# Redesigning a helical minibinder against a Shewanella DUF3261 protein

The surface that this binder covers is a group of β-strands and nearby loops on a DUF3261 domain-containing protein from Shewanella. The binder is a helical miniprotein of 63 residues.

Target sequence: MRSIVCLLLLGIISGCQSSHRWQQTCVPLAATANYCLAPLPWQQHVTPLPADIAQQVRFEHNGKAQELLLQLQFAPENEIMVGLAPLGQSLFTLSFDGNTLNSEHSVLLASNFRGDYLMAVQQLVYWPAAMVQQAIPEANIRDFRCQQGYCRELTLNGKMLASIHYEQTPGWQSPVAVELPDANLRLTIKPM

Starting binder sequence: MSESESEAERIAIAFAYEIIKSIIKGSKNAKARFRIFIKKFEKIISRSPIVQKLVRYIERRLQ

Co-folded model of the target and the binder:
């Protein structure tokens, strides 16, 4: 009888590779509603490949405001999000290939940091409405002209899950304000 | 140079040193950090010989 053990040992290096490489990342927007990360729109040929962009993100939680600097790098097969503190310290790198989110964090980053939420917020803001709707099927999405710009709202049973205000035409060049009520989280995004 | 511009210069120098540290460590993020740096400190870069020297050094290292 031949020993098959050597072939199985080679599989140990990648033991769960085939079963877990393509896990979908989901984040709760409410107790009863998860947003599961959508594919990249340019991978789906829904939009053109965006130009790389830097952003200043200011977020408020529990009365404290913090600033994050982002470099977004868009390629045909993935997106890279590099996060820096205001003085240039590296905080994290996120890589998303349209299916799997990978994350590298600085040891100095707060343990409650959620890169998956940041990626979800990006999709809520920048992805086409149809793709966002597929990522959270139970919610209702509305894009409409509001008093001082453009708005996107996600609701479930009359409850606000997300409120997004674009100061200009929706897109990467517009300043944006985001509110996630259940997370008690407010963000502003300014292109640099 | 005003006091706010002098503070911006100090911050720019600190930021540039973080980029240089990442280059020395061989970090993949040095180019991304440099792109943010250029956009954030555009005014100070145009006016500060110290920051200009740091920019040229980083450019040479990143090719």
């Amino acid at each position: 009888m031949r020993s098959i053990v050597c072939l199985l040992l080679l599989g140990i290096i990648s033991g769960c590779q085939s079963s877990h490489r393509w896990q979908q990342t989901c984040v709760p927007l409410a107790a009863t509603a998860n947003y599961c990360l959508a594919p990249l729109p340019w991978q789906q040929h829904v939009t053109p490949l965006p130009a790389d962009i830097a952003q200043q993100v200011r977020f408020e939680h529990n009365g404290k405001a913090q600033e994050l600097l982002l470099q977004l790098q868009f390629a045909p097969e993935n997106e890279i999000m590099v996060g820096l503190a205001p003085l240039g310290q590296s905080l994290f790198t996120l890589s998303f290939d349209g299916n799997t989110l990978n994350s590298e964090h600085s040891v100095l980053l707060a343990s409650n940091f959620r890169g998956d939420y940041l990626m979800a917020v990006q999709q809520l803001v920048y992805w086409p409405a149809a793709m966002v709707q597929q990522a959270i099927p139970e919610a209702n999405i509305r894009d409409f002209r509001c008093q001082q710009g453009y708005c996107r709202e996600l609701t479930l049973n009359g409850k606000m899950l997300a409120s997004i205000h674009y100061e200009q035409t929706p897109g990467w060049q517009s300043p944006v304000a985001v509110e996630l009520p259940d997370a008690n989280l407010r963000l502003t995004i300014k292109p640099m | 140079m005003s006091e706010s511009e002098s503070e911006a210069e100090r911050i720019a120098i600190a930021f540039a040193y973080e980029i240089i540290k990442s280059i020395i460590k061989g970090s993949k993020n040095a180019k991304a950090r440099f792109r943010i740096f250029i956009k954030k400190f555009e005014k100070i870069i145009s006016r500060s010989p110290i920051v200009q020297k740091l920019v040229r050094y980083i450019e040479r290292r990143l090719q």

All structures and effects here come from comparing computed complexes, and none is measured. Each mutant is judged against the parent sequence, the best design up to that point. Mutations are always in the binder, whose starting sequence has no reliably predicted position on the target.

## A14W+R33Y+R35F+I36N

A14W+R33Y+R35F+I36N is predicted to destabilize the complex. The mutant adds an aromatic ring to helix 1 and, on helix 2, trades two arginines for aromatics and an isoleucine for a polar amide. Neither parent nor mutant docks convincingly, so contacts cannot explain the decline.

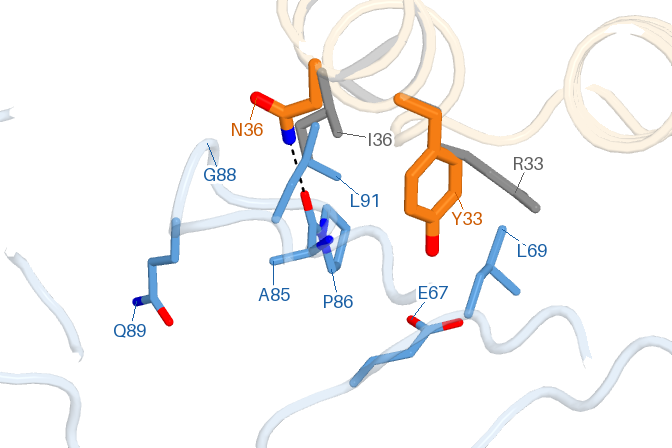
I36N and R33Y near target L69, P86 and G88, with the old binder laid onto the new pose, old side chains in gray, new ones in orange and target residues in blue. Here and below, any dashes link polar atoms that lie close in one sampled model; only those that persist from model to model count as bonds in the text.

## S2N+R10K+K28L+R33Q

The S2N+R10K+K28L+R33Q mutant's affinity probably rises far above the parent's, and it becomes the parent sequence. A well-defined complex emerges, in which binder Q33 rests on target L84 and hydrogen-bonds to the backbone of target G88, a natural job for an amide. The other new residues make no consistent contact, but since all four arrive together, Q33 cannot take sole credit.

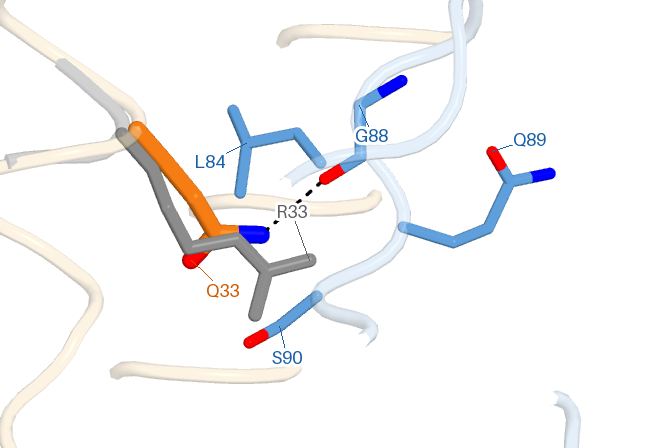
R33Q beside target L84, G88, Q89 and S90.

## A14M+R35Y+K39L+K40I

In this model, A14M+R35Y+K39L+K40I appears to leave the binder much worse at binding. Binder R35 forms a salt bridge with target D52, which neutral tyrosine cannot keep, although it lies against target A54 and Q71. The leucine at 39 only grazes target M192 and A54, and binder I36 loses target L70. Removing three positive charges, one of them paired, may contribute.

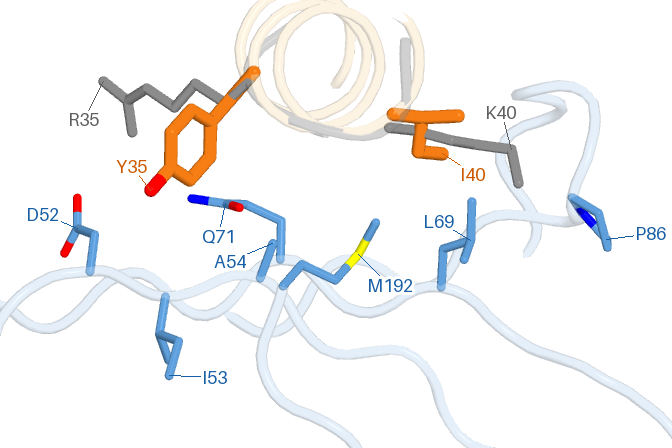
R35Y and K40I with target D52, A54, Q71 and M192.

## I36M+K40F

The expected effect of I36M+K40F on affinity is strongly detrimental. In the parent, binder I36 nestles among target L69, L70, Q71, L84 and M192, while binder K40 leans on M192. Both replacements are hydrophobic, yet the model can no longer place the binder reliably, suggesting that shape matters on this largely nonpolar patch.

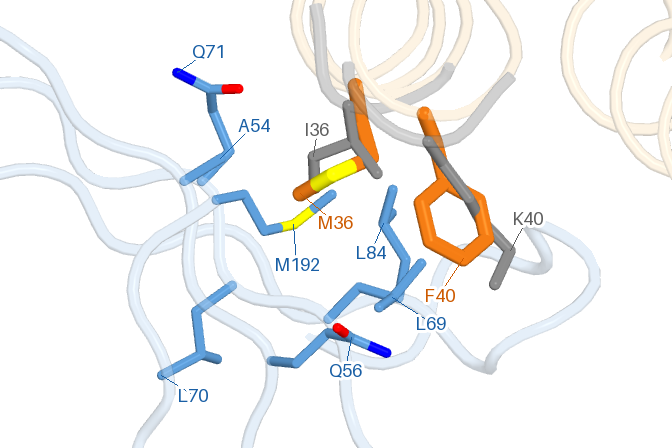
I36M and K40F with target L69, L70, Q71, L84 and M192.

## R35Y+I36K

For R35Y+I36K, the predicted binding verdict is highly unfavorable. No dependable binding mode remains. The pair removes the charge that meets target D52 and puts a charge where isoleucine sits among leucines, and either could be costly.

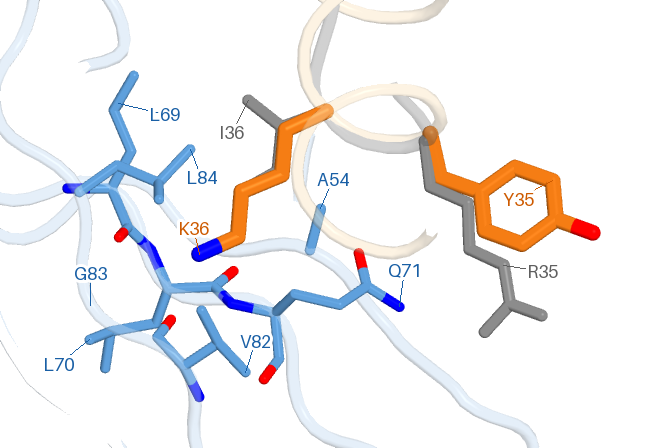
I36K and R35Y near target L69, Q71 and L84, with the mutant laid onto the parent's pose.

## I36L+K40I

Consider I36L+K40I: relative to the parent, computed affinity is sharply lowered. The docking again becomes uncertain. Leucine is the same size as isoleucine but branches farther from the backbone, so it may fit poorly against the target's strands. The change at binder position 40 could equally be responsible.

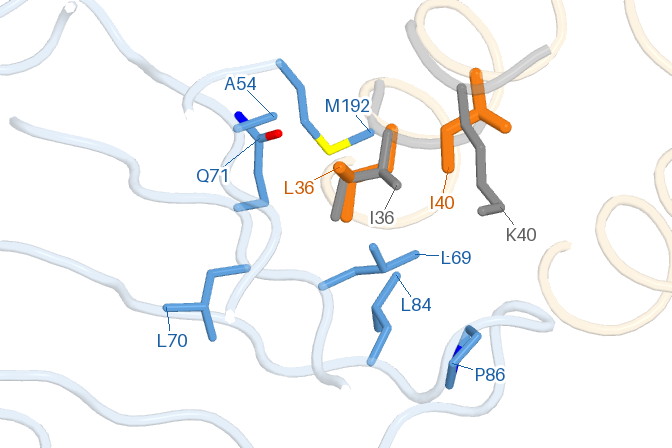
I36L and K40I with target L69, L70, L84 and M192.

## I36F+K39M

I36F+K39M greatly destabilizes the modelled complex, leaving no settled arrangement. A rigid ring may be too bulky for the space binder I36 fills, while methionine removes the charge from K39, another binder residue that lies against target M192.

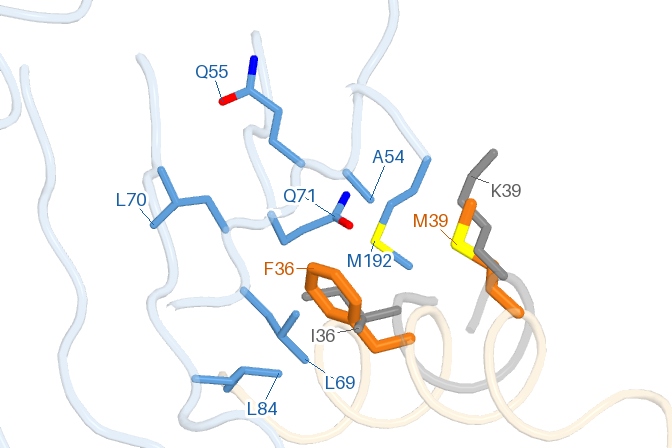
I36F and K39M with target A54, L69, L84 and M192.

## A14S+E18K

The A14S+E18K mutant's affinity probably sinks below the parent's. Binder E18 lies along target loop residues G88 and Q89. Lysine keeps both, reaches target L87 and hydrogen-bonds to its backbone. However, serine gives up alanine's faint touch on L87, and binder F15 loses target L69. The extra hydrogen bond apparently does not make up for the lost nonpolar contact.

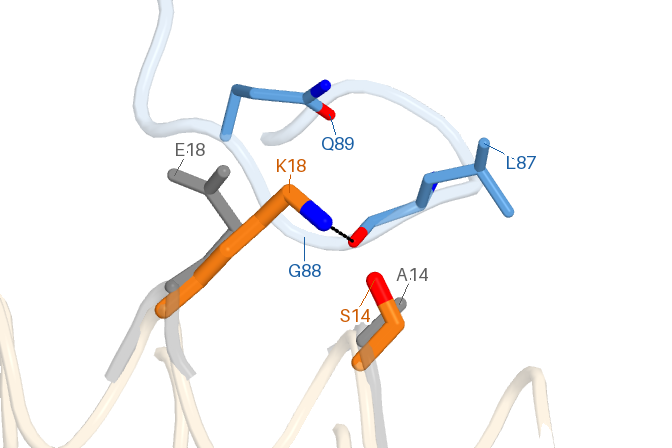
E18K and A14S beside target L87, G88 and Q89.

## A14S+A32V

In this model, A14S+A32V seems to make the binder worse at binding. Serine still brushes target L87, and valine meets target Q71 and V82 just as binder A32 does. Binder R35 loses Q71 while binder K39 gains target A54, hinting that the larger residue nudges helix 2. A14S, shared with the previous mutant, is also a suspect.

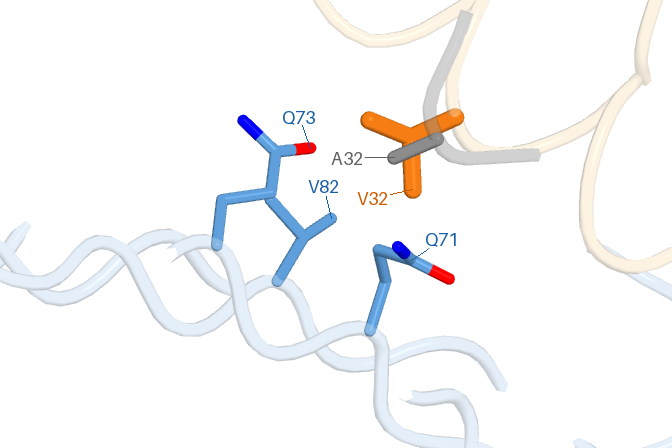
A32V against target Q71, Q73 and V82.

## A14R+A30T+R35K+K40I

The predicted effect of A14R+A30T+R35K+K40I on affinity is severely detrimental. The contacts do not explain it: lysine at 35 keeps the salt bridge to target D52, isoleucine at 40 stays on target M192, and positions 14 and 30 remain marginal. Keeping the bridge is evidently not enough. K40I recurs in large losses, though never alone.

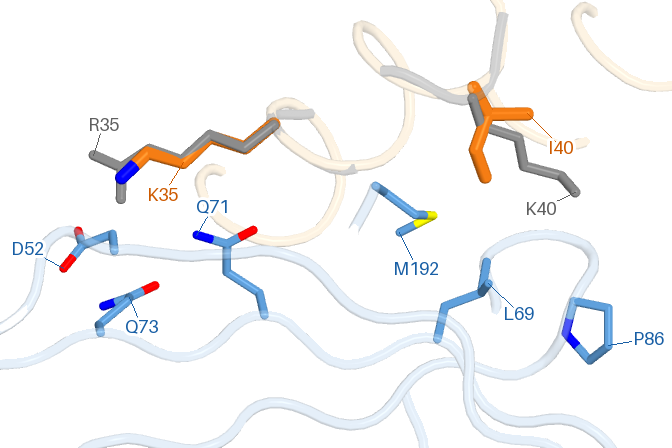
R35K and K40I with target D52, Q71 and M192.

## F15L+N29H

Looking at F15L+N29H, the computed binding verdict is very unfavorable. In the parent, binder F15 spans target L69, L87 and G88, and binder N29 touches target V82 while hydrogen-bonding to S90 and T93. The mutant has no trustworthy placement. Leucine may be too small to replace the phenyl ring, or histidine too bulky beside V82.

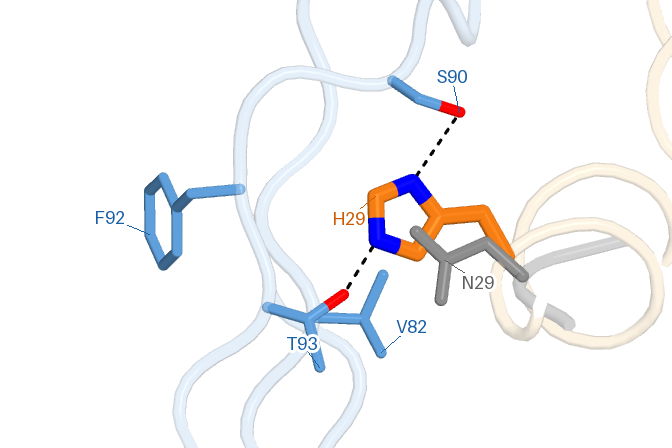
N29H near target V82, S90 and T93.

## Q33E+R35K

With Q33E+R35K, predicted affinity is lowered far below the parent's. The model loses its defined complex. Glutamate resembles glutamine in shape but normally cannot donate a hydrogen bond, which may break the link to the backbone of target G88. Lysine at 35 can reach target D52, as seen earlier, but may not fully replace arginine.

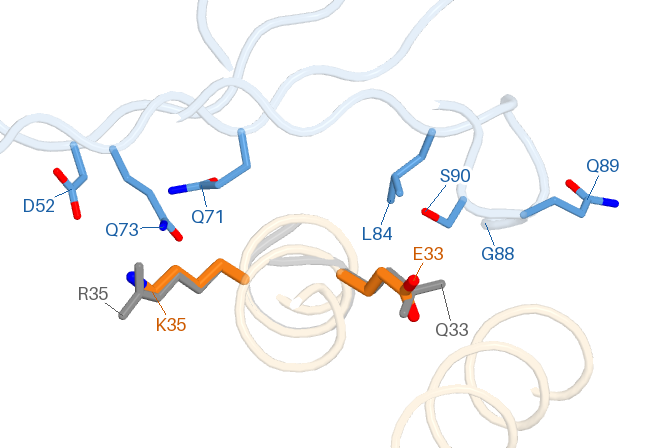
Q33E and R35K with target D52, Q71, L84 and G88.

## I11Y+N29M

I11Y+N29M is expected to destabilize the complex. Tyrosine makes fuller contact with target L87 than binder I11 does, and binder Q33 gains a hydrogen bond to target S90. Methionine lies on target V82 and S90 but forfeits asparagine's hydrogen bonds to S90 and T93. Its long, flexible chain may suit this spot poorly.

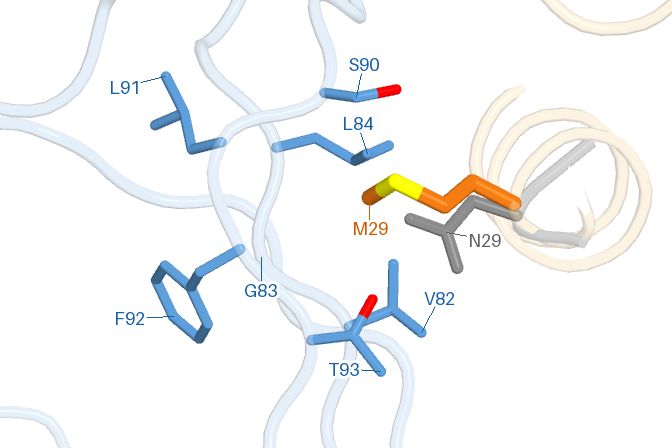
N29M near target V82, S90 and T93.

## Q33R+R35I

The Q33R+R35I mutant's affinity probably falls well below the parent's. Arginine at 33 keeps the contact with target L84 and the hydrogen bond to G88, so those do not require glutamine. Isoleucine at 35 cannot pair with target D52, binder N29 loses its bond to target T93, and binder E18 loses target Q89. These losses together may account for the drop.

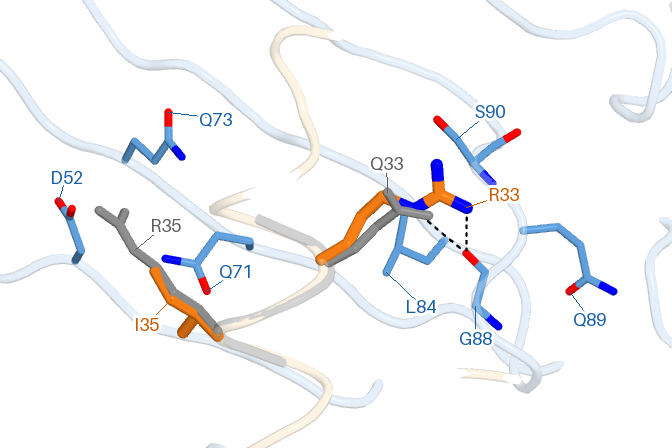
Q33R and R35I with target D52, Q71, L84, G88 and S90.

## A14M+Q33K+R35E+K39R

In this model, A14M+Q33K+R35E+K39R appears to weaken binding. Glutamate at 35 replaces the salt bridge with a like charge near target D52. Lysine at 33 hydrogen-bonds to both target G88 and S90, arginine at 39 stays on target M192, and binder F15 gains target L84. The gains may explain why this charge reversal fares less badly than the preceding mutant.

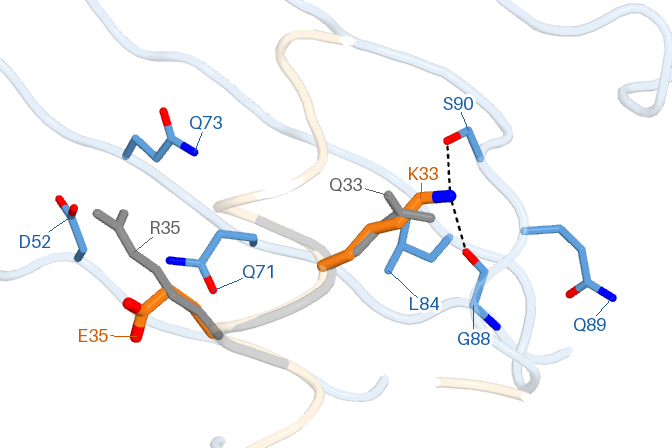
Q33K and R35E with target D52, Q71, G88 and S90.

## I11K+N29V

The expected effect of I11K+N29V on affinity is beneficial, and the mutant becomes the parent sequence. Lysine packs against target L87, presumably through its hydrocarbon stem, where isoleucine only grazes it. Valine keeps target V82, and binder K39 gains target A54. Asparagine's hydrogen bonds to target S90 and T93 thus look dispensable. Compact valine may fit better than methionine or histidine, though each comes with a different partner mutation.

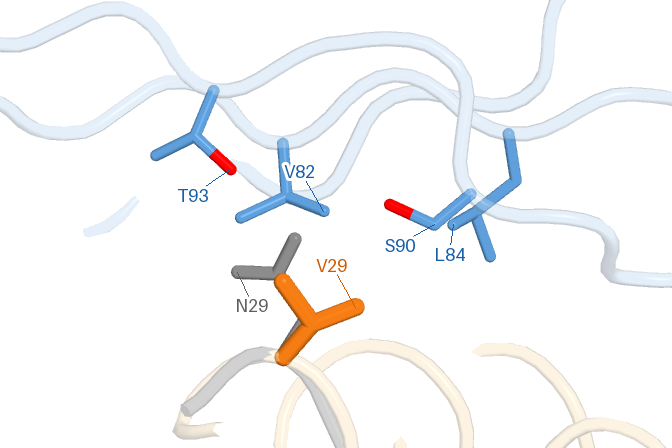
N29V near target V82, S90 and T93.

## A14I+G26N

For A14I+G26N, the predicted binding verdict is favorable, and both mutations join the parent sequence. Isoleucine turns alanine's glancing contact with target L87 into real hydrophobic packing, which serine, methionine and arginine do not achieve. Asparagine, in the binder's loop, just reaches target E104, and binder L28 now meets target I80. Either mutation could supply the gain.

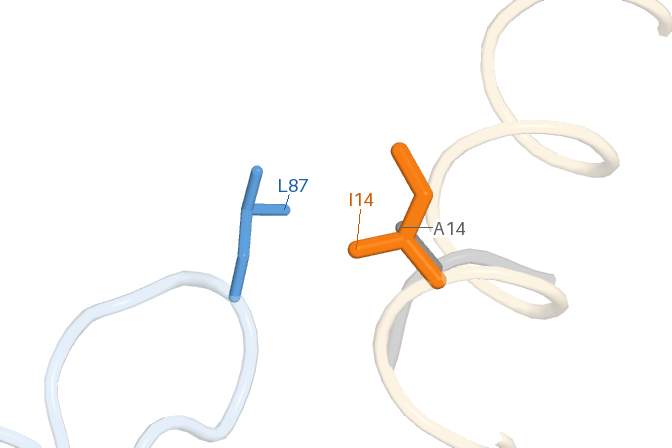
A14I beside target L87.

## E18V+I36V

Consider E18V+I36V: computed affinity is neither clearly raised nor lowered, so the parent stays. Valine at 18 still covers target G88 and Q89, suggesting that the charge there is unnecessary. Valine at 36 keeps all of isoleucine's partners except target L70. Binder K39 loses target A54 and a backbone hydrogen bond to M192, and binder K40 loses target L69. Unlike the other replacements at 36, valine shares isoleucine's β-branch, which may explain why it is tolerated.

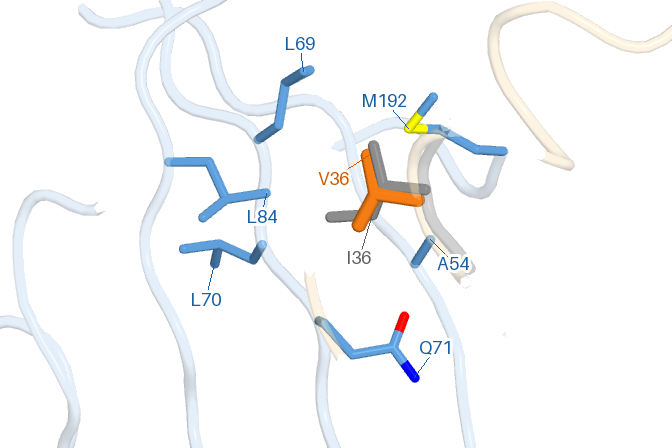
I36V with target L69, L70, Q71, L84 and M192.

## The resulting design

The best design carries S2N+R10K+I11K+A14I+G26N+K28L+N29V+R33Q. It has a confidently modelled interface and is predicted to bind far better than the start.

Final binder sequence: MNESESEAEKKAIIFAYEIIKSIIKNSLVAKAQFRIFIKKFEKIISRSPIVQKLVRYIERRLQ

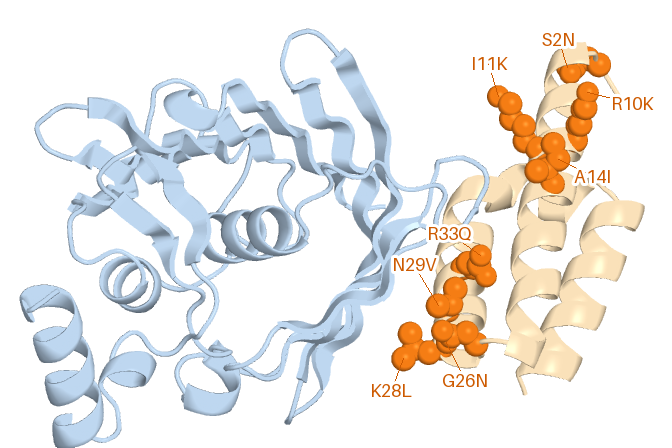
The whole final complex, with the target in pale blue, the binder in pale orange and the side chains that differ from the start as orange spheres.

## What this target wants from a binder

The predictions favor a β-branched hydrophobic residue at binder position 36, isoleucine or valine, against target L69, Q71, L84 and M192. Around it on helix 2, they favor arginine at 35 for target D52, a hydrogen-bond donor such as glutamine at 33 for the G88 backbone, and lysines at 39 and 40 near M192 and L69. Compact residues at 29 and 32 suit target V82, and leucine at 28 reaches I80.

On helix 1, they favor nonpolar coverage of the target loop around L87, supplied by binder F15, I14 and the stem of K11. Position 18 looks more permissive.

The predictions argue against bulky, charged or differently branched residues at 36, losing arginine at 35, glutamate at 33, serine at 14 and hydrophobic replacements at 39 or 40. Each of these preferences is inferred from combined mutations, so none is established for a single substitution.